User: A histidine on one helix of my target, a PIN domain-containing protein, has a minibinder's tail gathered around it.

The target: MVETIKHYFWDSCVFIAFLNDESHAYDVNSLRTFLNEAEHGLCKIYTSTIVFAEITPNKLKNSKFGKFDDFLKDMNNTIILLDPNVNIMHRAGLLKDIQYRKNGGKRIITTGDAIMIASYLEAIDGFEIPMDAFHTFDKGKSNSIPEGKGVPLIGYNEWFESVPESILVNRIKNIDICEPIHPEPEMF

The starting binder: MKEVSQLTEEEKELIEKLRYLIWLYFKLKKEGASEEALKMVDTAAKETYKELQANDPSRNKEFKFI

Co-folded model of the target and the binder:
Amino acid sequence: MVETIKHYFWDSCVFIAFLNDESHAYDVNSLRTFLNEAEHGLCKIYTSTIVFAEITPNKLKNSKFGKFDDFLKDMNNTIILLDPNVNIMHRAGLLKDIQYRKNGGKRIITTGDAIMIASYLEAIDGFEIPMDAFHTFDKGKSNSIPEGKGVPLIGYNEWFESVPESILVNRIKNIDICEPIHPEPEMF
Amino acid sequence: MKEVSQLTEEEKELIEKLRYLIWLYFKLKKEGASEEALKMVDTAAKETYKELQANDPSRNKEFKFI
Repeated sequence: MVETIKHYFWDSCVFIAFLNDESHAYDVNSLRTFLNEAEHGLCKIYTSTIVFAEITPNKLKNSKFGKFDDFLKDMNNTIILLDPNVNIMHRAGLLKDIQYRKNGGKRIITTGDAIMIASYLEAIDGFEIPMDAFHTFDKGKSNSIPEGKGVPLIGYNEWFESVPESILVNRIKNIDICEPIHPEPEMF
Repeated sequence: MKEVSQLTEEEKELIEKLRYLIWLYFKLKKEGASEEALKMVDTAAKETYKELQANDPSRNKEFKFI
């Protein structure tokens, strides 16, 4: 039995992996399943319009689409685009001001990632979208403690060791940030 | 498009059936299933989608694997 229509936020790297058919590195068949569900109204896929700055033609060398816009049109505009508003950009700034710490390691969040996370939260707050997951392949470098590197988004909640509790911090730590692996649907 | 709370039990069952058929299609394709087996799943998915359209006319796209 279907319980709910699911709502997913996709990071730029997910689209790039699909468009370049990176099946040797990622579970591209799960991506096909999600996209077919979204195309036919069985789930919703959202992203930020910053994807137009991140998914340039140079990133699509192995894709049948030369530009990300052509893919969106081919999908009949199924992907739901969210423009960063002032609230998103202010919250992204707050996220960039955090001193991320894990086991003595220090990281900073990139501006792009901060805007993506802030957009996820604004989808809930400003648009009342019941977001279920933030999909990404960003695992960072395991066992690395280099200064000044970007925070890996998978495992992001582990980087708040030196951050006081707050409503915002607790909300962020509860985001389901994971690889887009499609579960086997329940038998009907 | 209807909110989830507005879906009938029949619509929920059809949605879950269609999810299964979409997942199955790509699973079988990855496993190297025959074109005949893939066509059977494609046909079942299209039939299931037509039933869903009968229950919700706002679903006006034709079903097609992408």

Expert: That is target H40. The binder's second helix also touches it, while the first lies across target residues N29 to L42 and the loop around P185. All structures and outcomes here come from computer prediction, with nothing measured experimentally.

User: What does the swap E16Y do in the binder's first helix?

Expert: The mutant ranks worse, so E16 stays. Glutamate hydrogen-bonds to the backbone of target E186, whereas tyrosine rests against target E3, E186 and M187. Binder F26 also loses its backbone hydrogen bond to target N29.

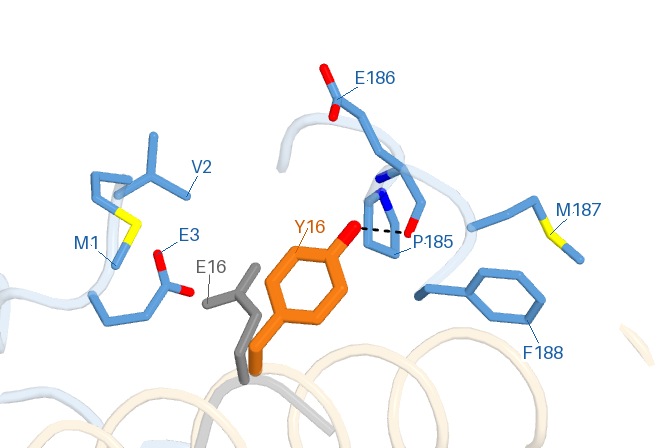
E16Y, with the old side chain gray, the new one orange and target residues, including E3, E186 and M187, blue. Dashes in these pictures mark polar contacts in a single prediction; the text counts only contacts that most of the models share.

User: And E16W?

Expert: It ranks about the same and is not kept. Tryptophan trades the hydrogen bond for packing on target P185, E186 and M187. Binder F26 loses its bond here too, so that loss alone cannot explain the tyrosine result.

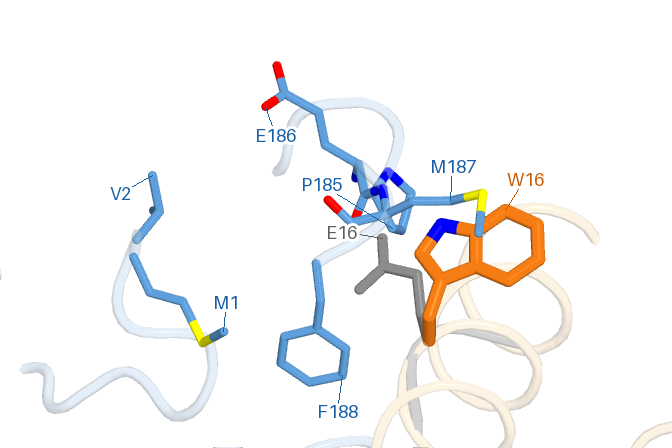
E16W beside target P185, E186, M187 and F188.

User: What about E9L, L18D, L52F and F63L together?

Expert: They are computed to be strongly unfavorable, with no reliable placement of the binder. Originally, binder L18 touches target L42 and binder F63 touches target H40. A charge beside leucine could be costly, but no swap is isolated.

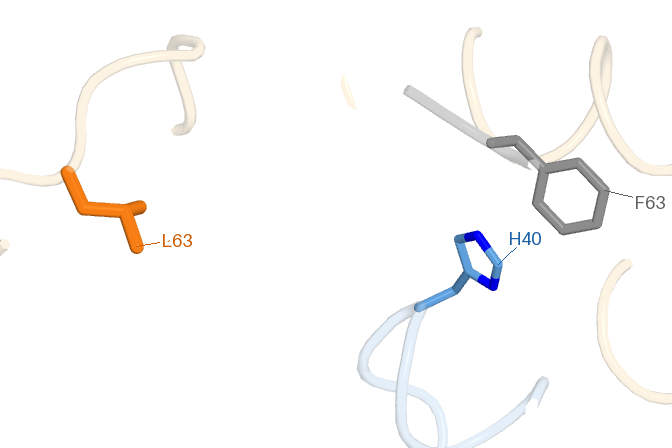
F63L overlaid on the earlier pose, beside target H40.

User: How does I22Q fare in the first helix?

Expert: It ranks far worse. Isoleucine spans target T33, N36 and E37, while glutamine engages only N36. Its new hydrogen bond there apparently cannot replace the broader nonpolar fit.

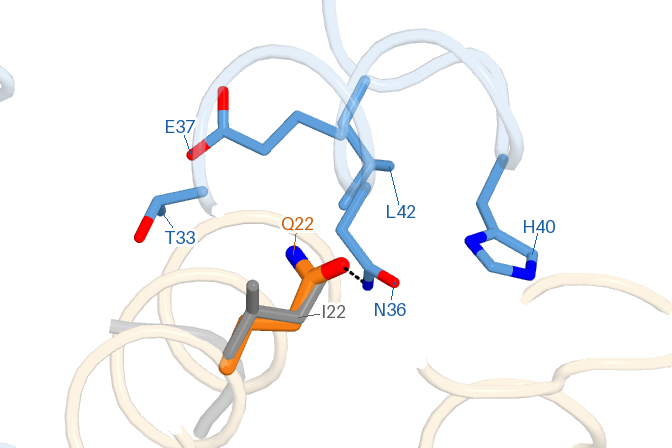
I22Q among target T33, N36 and E37.

User: Suppose E9L, R19F, K30R and F65M are combined?

Expert: The predicted effect is strongly negative, and the binder's position is uncertain. Phenylalanine cannot reproduce the hydrogen bonds from binder R19 to the backbone of target T4 and L42, though the other swaps may contribute.

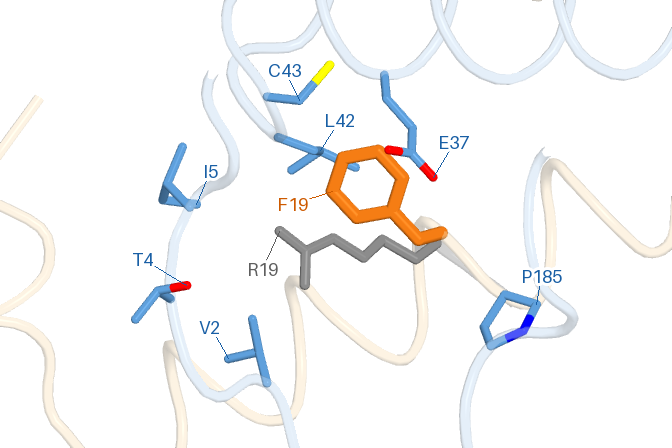
R19F overlaid on the earlier pose, near target T4, E37, L42 and P185.

User: And M1P, E16Q, F63R and F65Y?

Expert: This mutant is far inferior by the score. It alters residues that touch target G41, E186 and H40, but without a trustworthy model of the complex, the cause stays open.

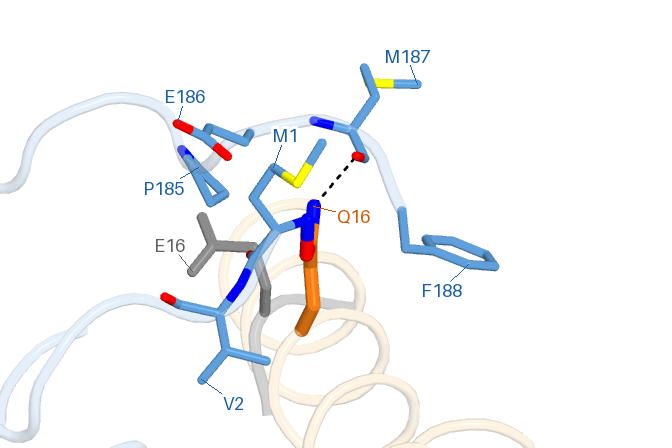
E16Q near target P185, E186 and M187.

User: What does M1L do alone?

Expert: The ranking hardly moves, and M1 stays. Methionine and leucine, both nonpolar, lean on target G41 from the binder's opening loop.

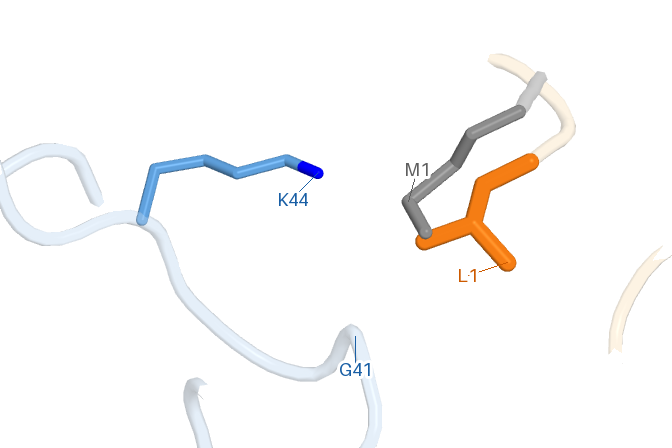
M1L beside target G41 and K44.

User: How about E13L, K17N, K30R and F63E?

Expert: The mutant ranks far worse and finds no dependable arrangement on the target. Of the replaced residues, only F63 makes a firm contact, with target H40, so its ring is a plausible but unproven cause.

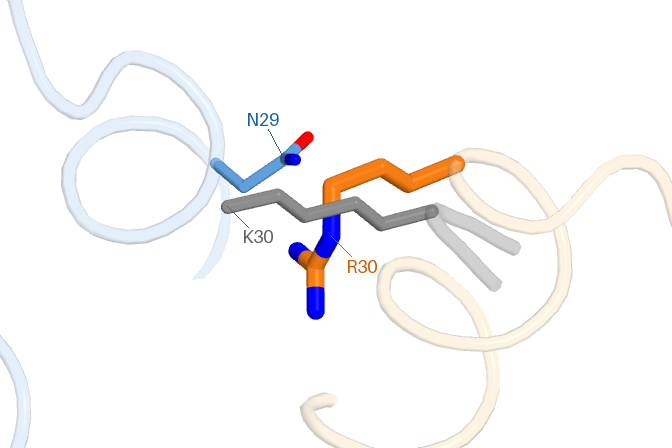
K30R beside target N29.

User: What happens with F65L in the tail?

Expert: It is computed to be unfavorable. Leucine settles against target N36, which phenylalanine only grazes, but binder I66 loses its packing there and binder R19 loses its bond to target T4. The new contact may come at their expense.

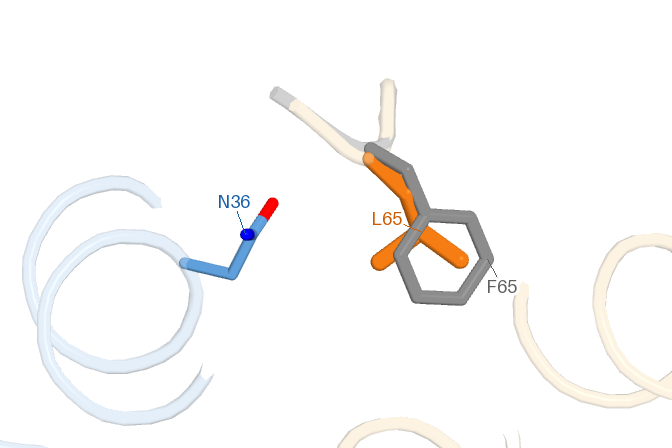
F65L beside target N36.

User: And V4D in the opening loop?

Expert: It ranks better and becomes the best design so far. Aspartate keeps valine's contacts with target E3, T4 and I5 and adds hydrogen bonds to the backbone of T4 and I5. That backbone probably suits a hydrogen-bond acceptor. Binder R19 also gains a salt bridge with target E37.

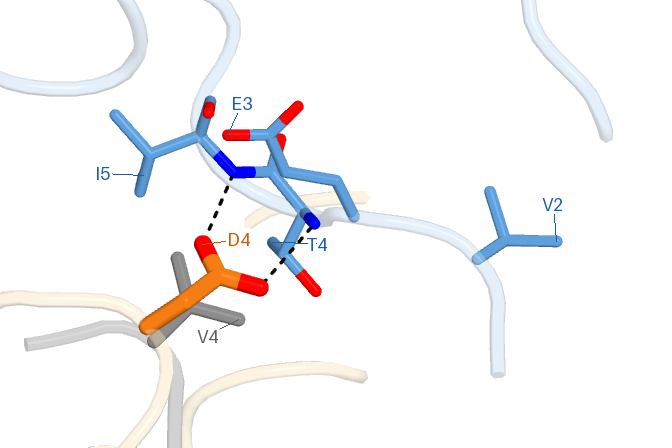
V4D alongside target V2, E3, T4 and I5.

User: With D4 in place, what does L7Y do?

Expert: The predicted effect is positive, so Y7 is carried forward too. Both side chains lie on target T4 and I5, and the larger ring may seat this loop better. Binder D4 gains a hydrogen bond to target T4 while losing its bond to the I5 backbone.

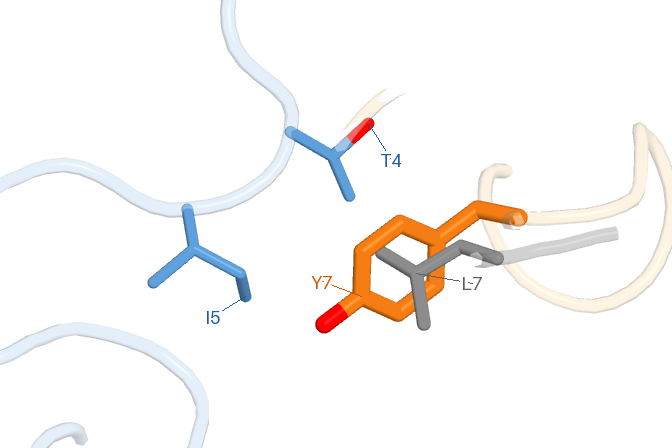
L7Y against target T4 and I5.

User: Does reversing a charge with E13K matter?

Expert: It is computed to be roughly neutral and is not kept. Neither side chain at this first-helix position touches the target consistently.

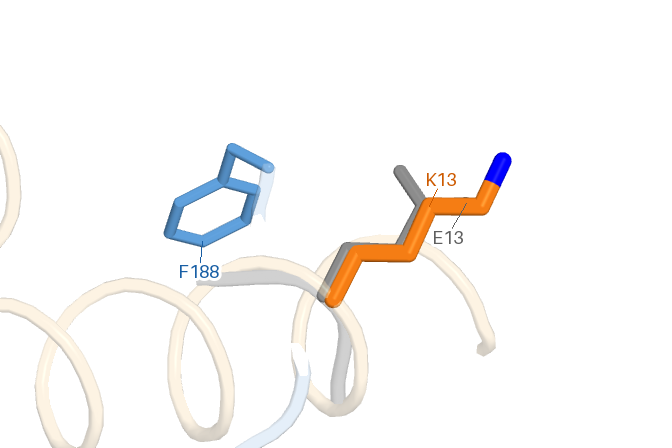
E13K with target F188.

User: What about E16S?

Expert: It is inferior by the score. Glutamate now only brushes target E186, and serine makes no lasting contact, so local contacts explain little. Elsewhere, binder R19 loses its salt bridge with target E37.

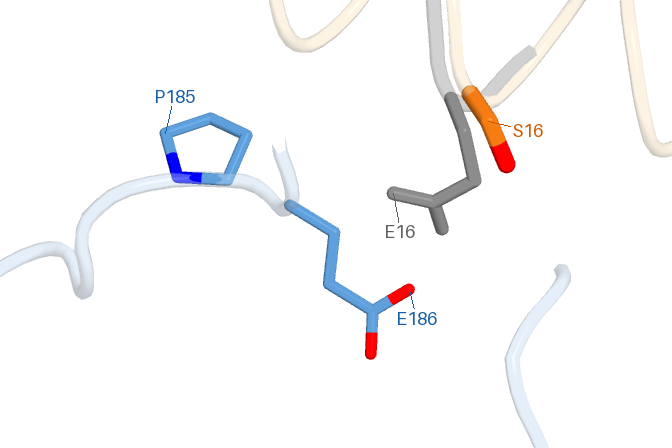
E16S near target P185 and E186.

User: And R19W, F26Y, K30S and F63L together?

Expert: They rank far worse, leaving the bound geometry unresolved. They remove the arginine that bonds to the target's backbone and alter the rings lying on target R32, T33, N36 and H40. Any of these changes could matter.

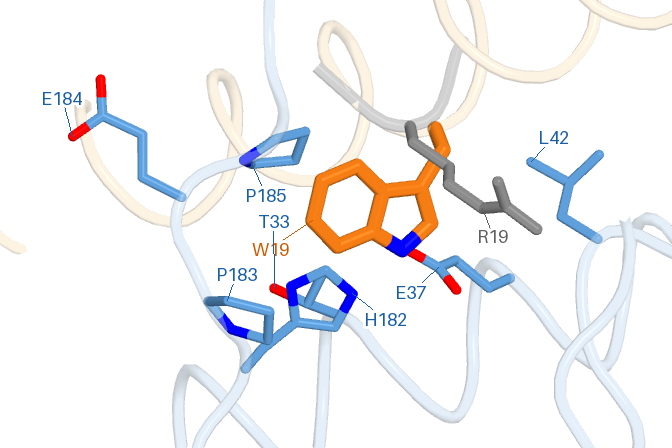
R19W overlaid on the earlier pose, near target E37, L42 and P185.

User: What comes of T8S, L24G, E47I and N60K?

Expert: This mutant is superior by the score, and all four swaps join the best design so far. None of these positions steadily touches the target, before or after. Binder W23 gains packing on target T33 and H182, and binder F26 on target N29, suggesting an indirect effect that no single swap can claim.

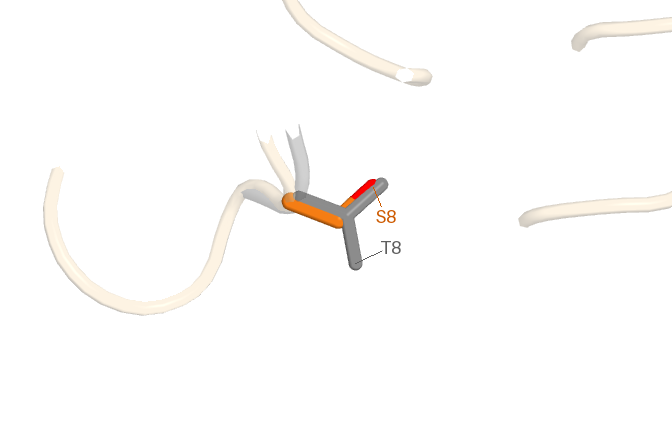
T8S, with no target residue close enough to draw.

User: How do K12E, K61R, E62K and I66L fare?

Expert: Their predicted effect is strongly negative. Binder R61 hydrogen-bonds to the backbone of target E39 in place of lysine's salt bridge, and binder L66 lacks isoleucine's packing on E39. Binder D4 also loses its bonds to target T4, so both ends may suffer.

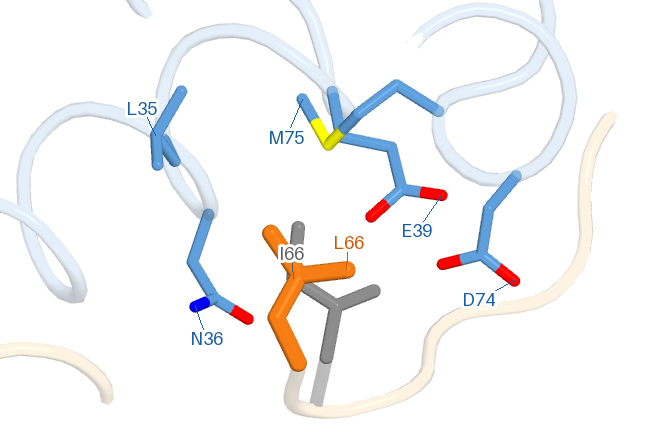
I66L among target L35, N36, E39 and M75.

User: And Y7S, K30N, K61N and I66Q?

Expert: The mutant ranks far worse, and the binder shifts. Binder S7 lets go of target T4 and I5, N61 of target E39 and T78, and Q66 of target L35. New hydrogen bonds from binder N30 and Q66 to target N29 and E39, respectively, seem not to compensate.

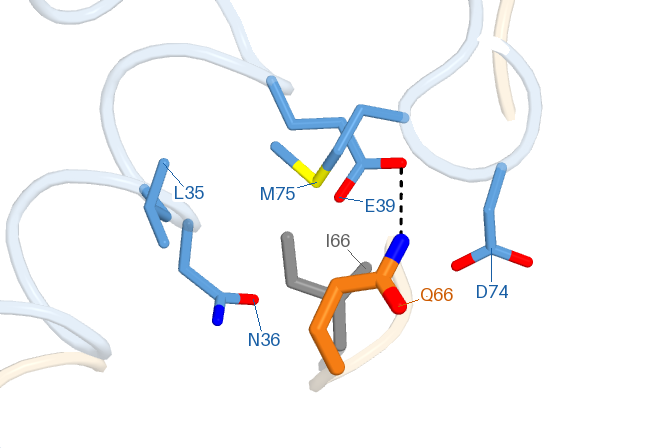
I66Q among target L35, N36, E39 and M75.

User: What does Y49L do in the second helix?

Expert: It is computed to be highly unfavorable. Leucine still touches target H40, but a flat aromatic ring probably fits histidine better. Binder D4 also loses its bonds to target T4, which the local contact does not explain.

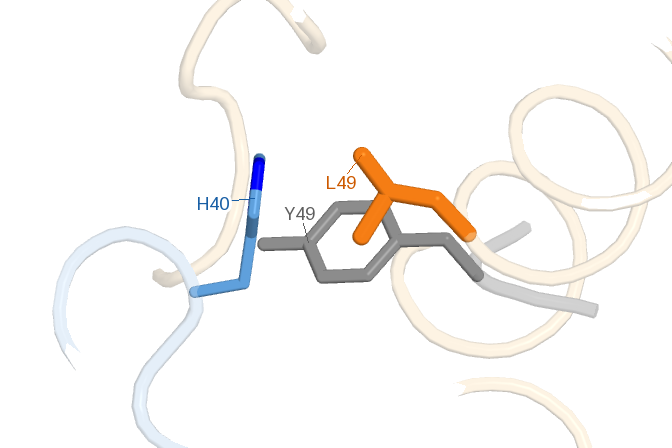
Y49L beside target H40.

User: Which design is best overall, and what does this target want?

Expert: The best carries V4D, L7Y, T8S, L24G, E47I and N60K. It ranks far better than the start, with a confidently predicted interface.

Its sequence: MKEDSQYSEEEKELIEKLRYLIWGYFKLKKEGASEEALKMVDTAAKITYKELQANDPSRKKEFKFI

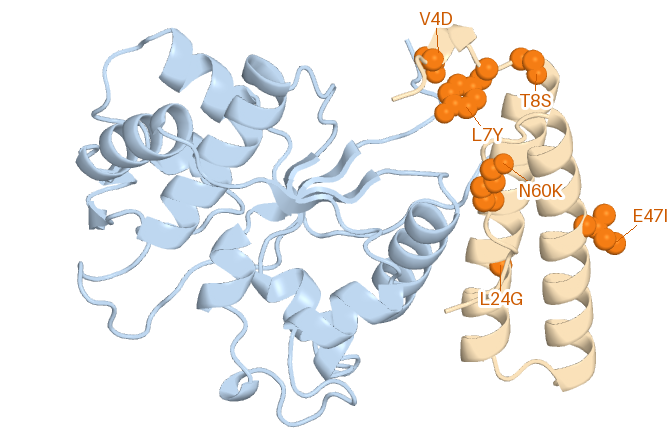
The final complex, with the target pale blue, the binder pale orange and side chains that differ from the start as orange spheres.

In the binder's opening loop, the predictions favor a hydrogen-bond acceptor, D4, and an aromatic ring, Y7, against target E3 to I5. In the first helix, they favor nonpolar I22 across target T33, N36 and E37. That helix also retains I15 and L18 on target L42, R19 bonded to the target's backbone, and the broadly packed rings of W23 and F26, though none of these is tested alone.

Around target H40, the predictions favor aromatic Y49. Evidence from combined swaps also supports keeping the ring of binder F63 there, positive K61 by target E39, and nonpolar I66 against target L35 and M75.

They disfavor glutamine at binder position 22, leucine at 49 or 65, and tyrosine or serine at 16. A new hydrogen bond looks most useful when it preserves existing packing, as with V4D.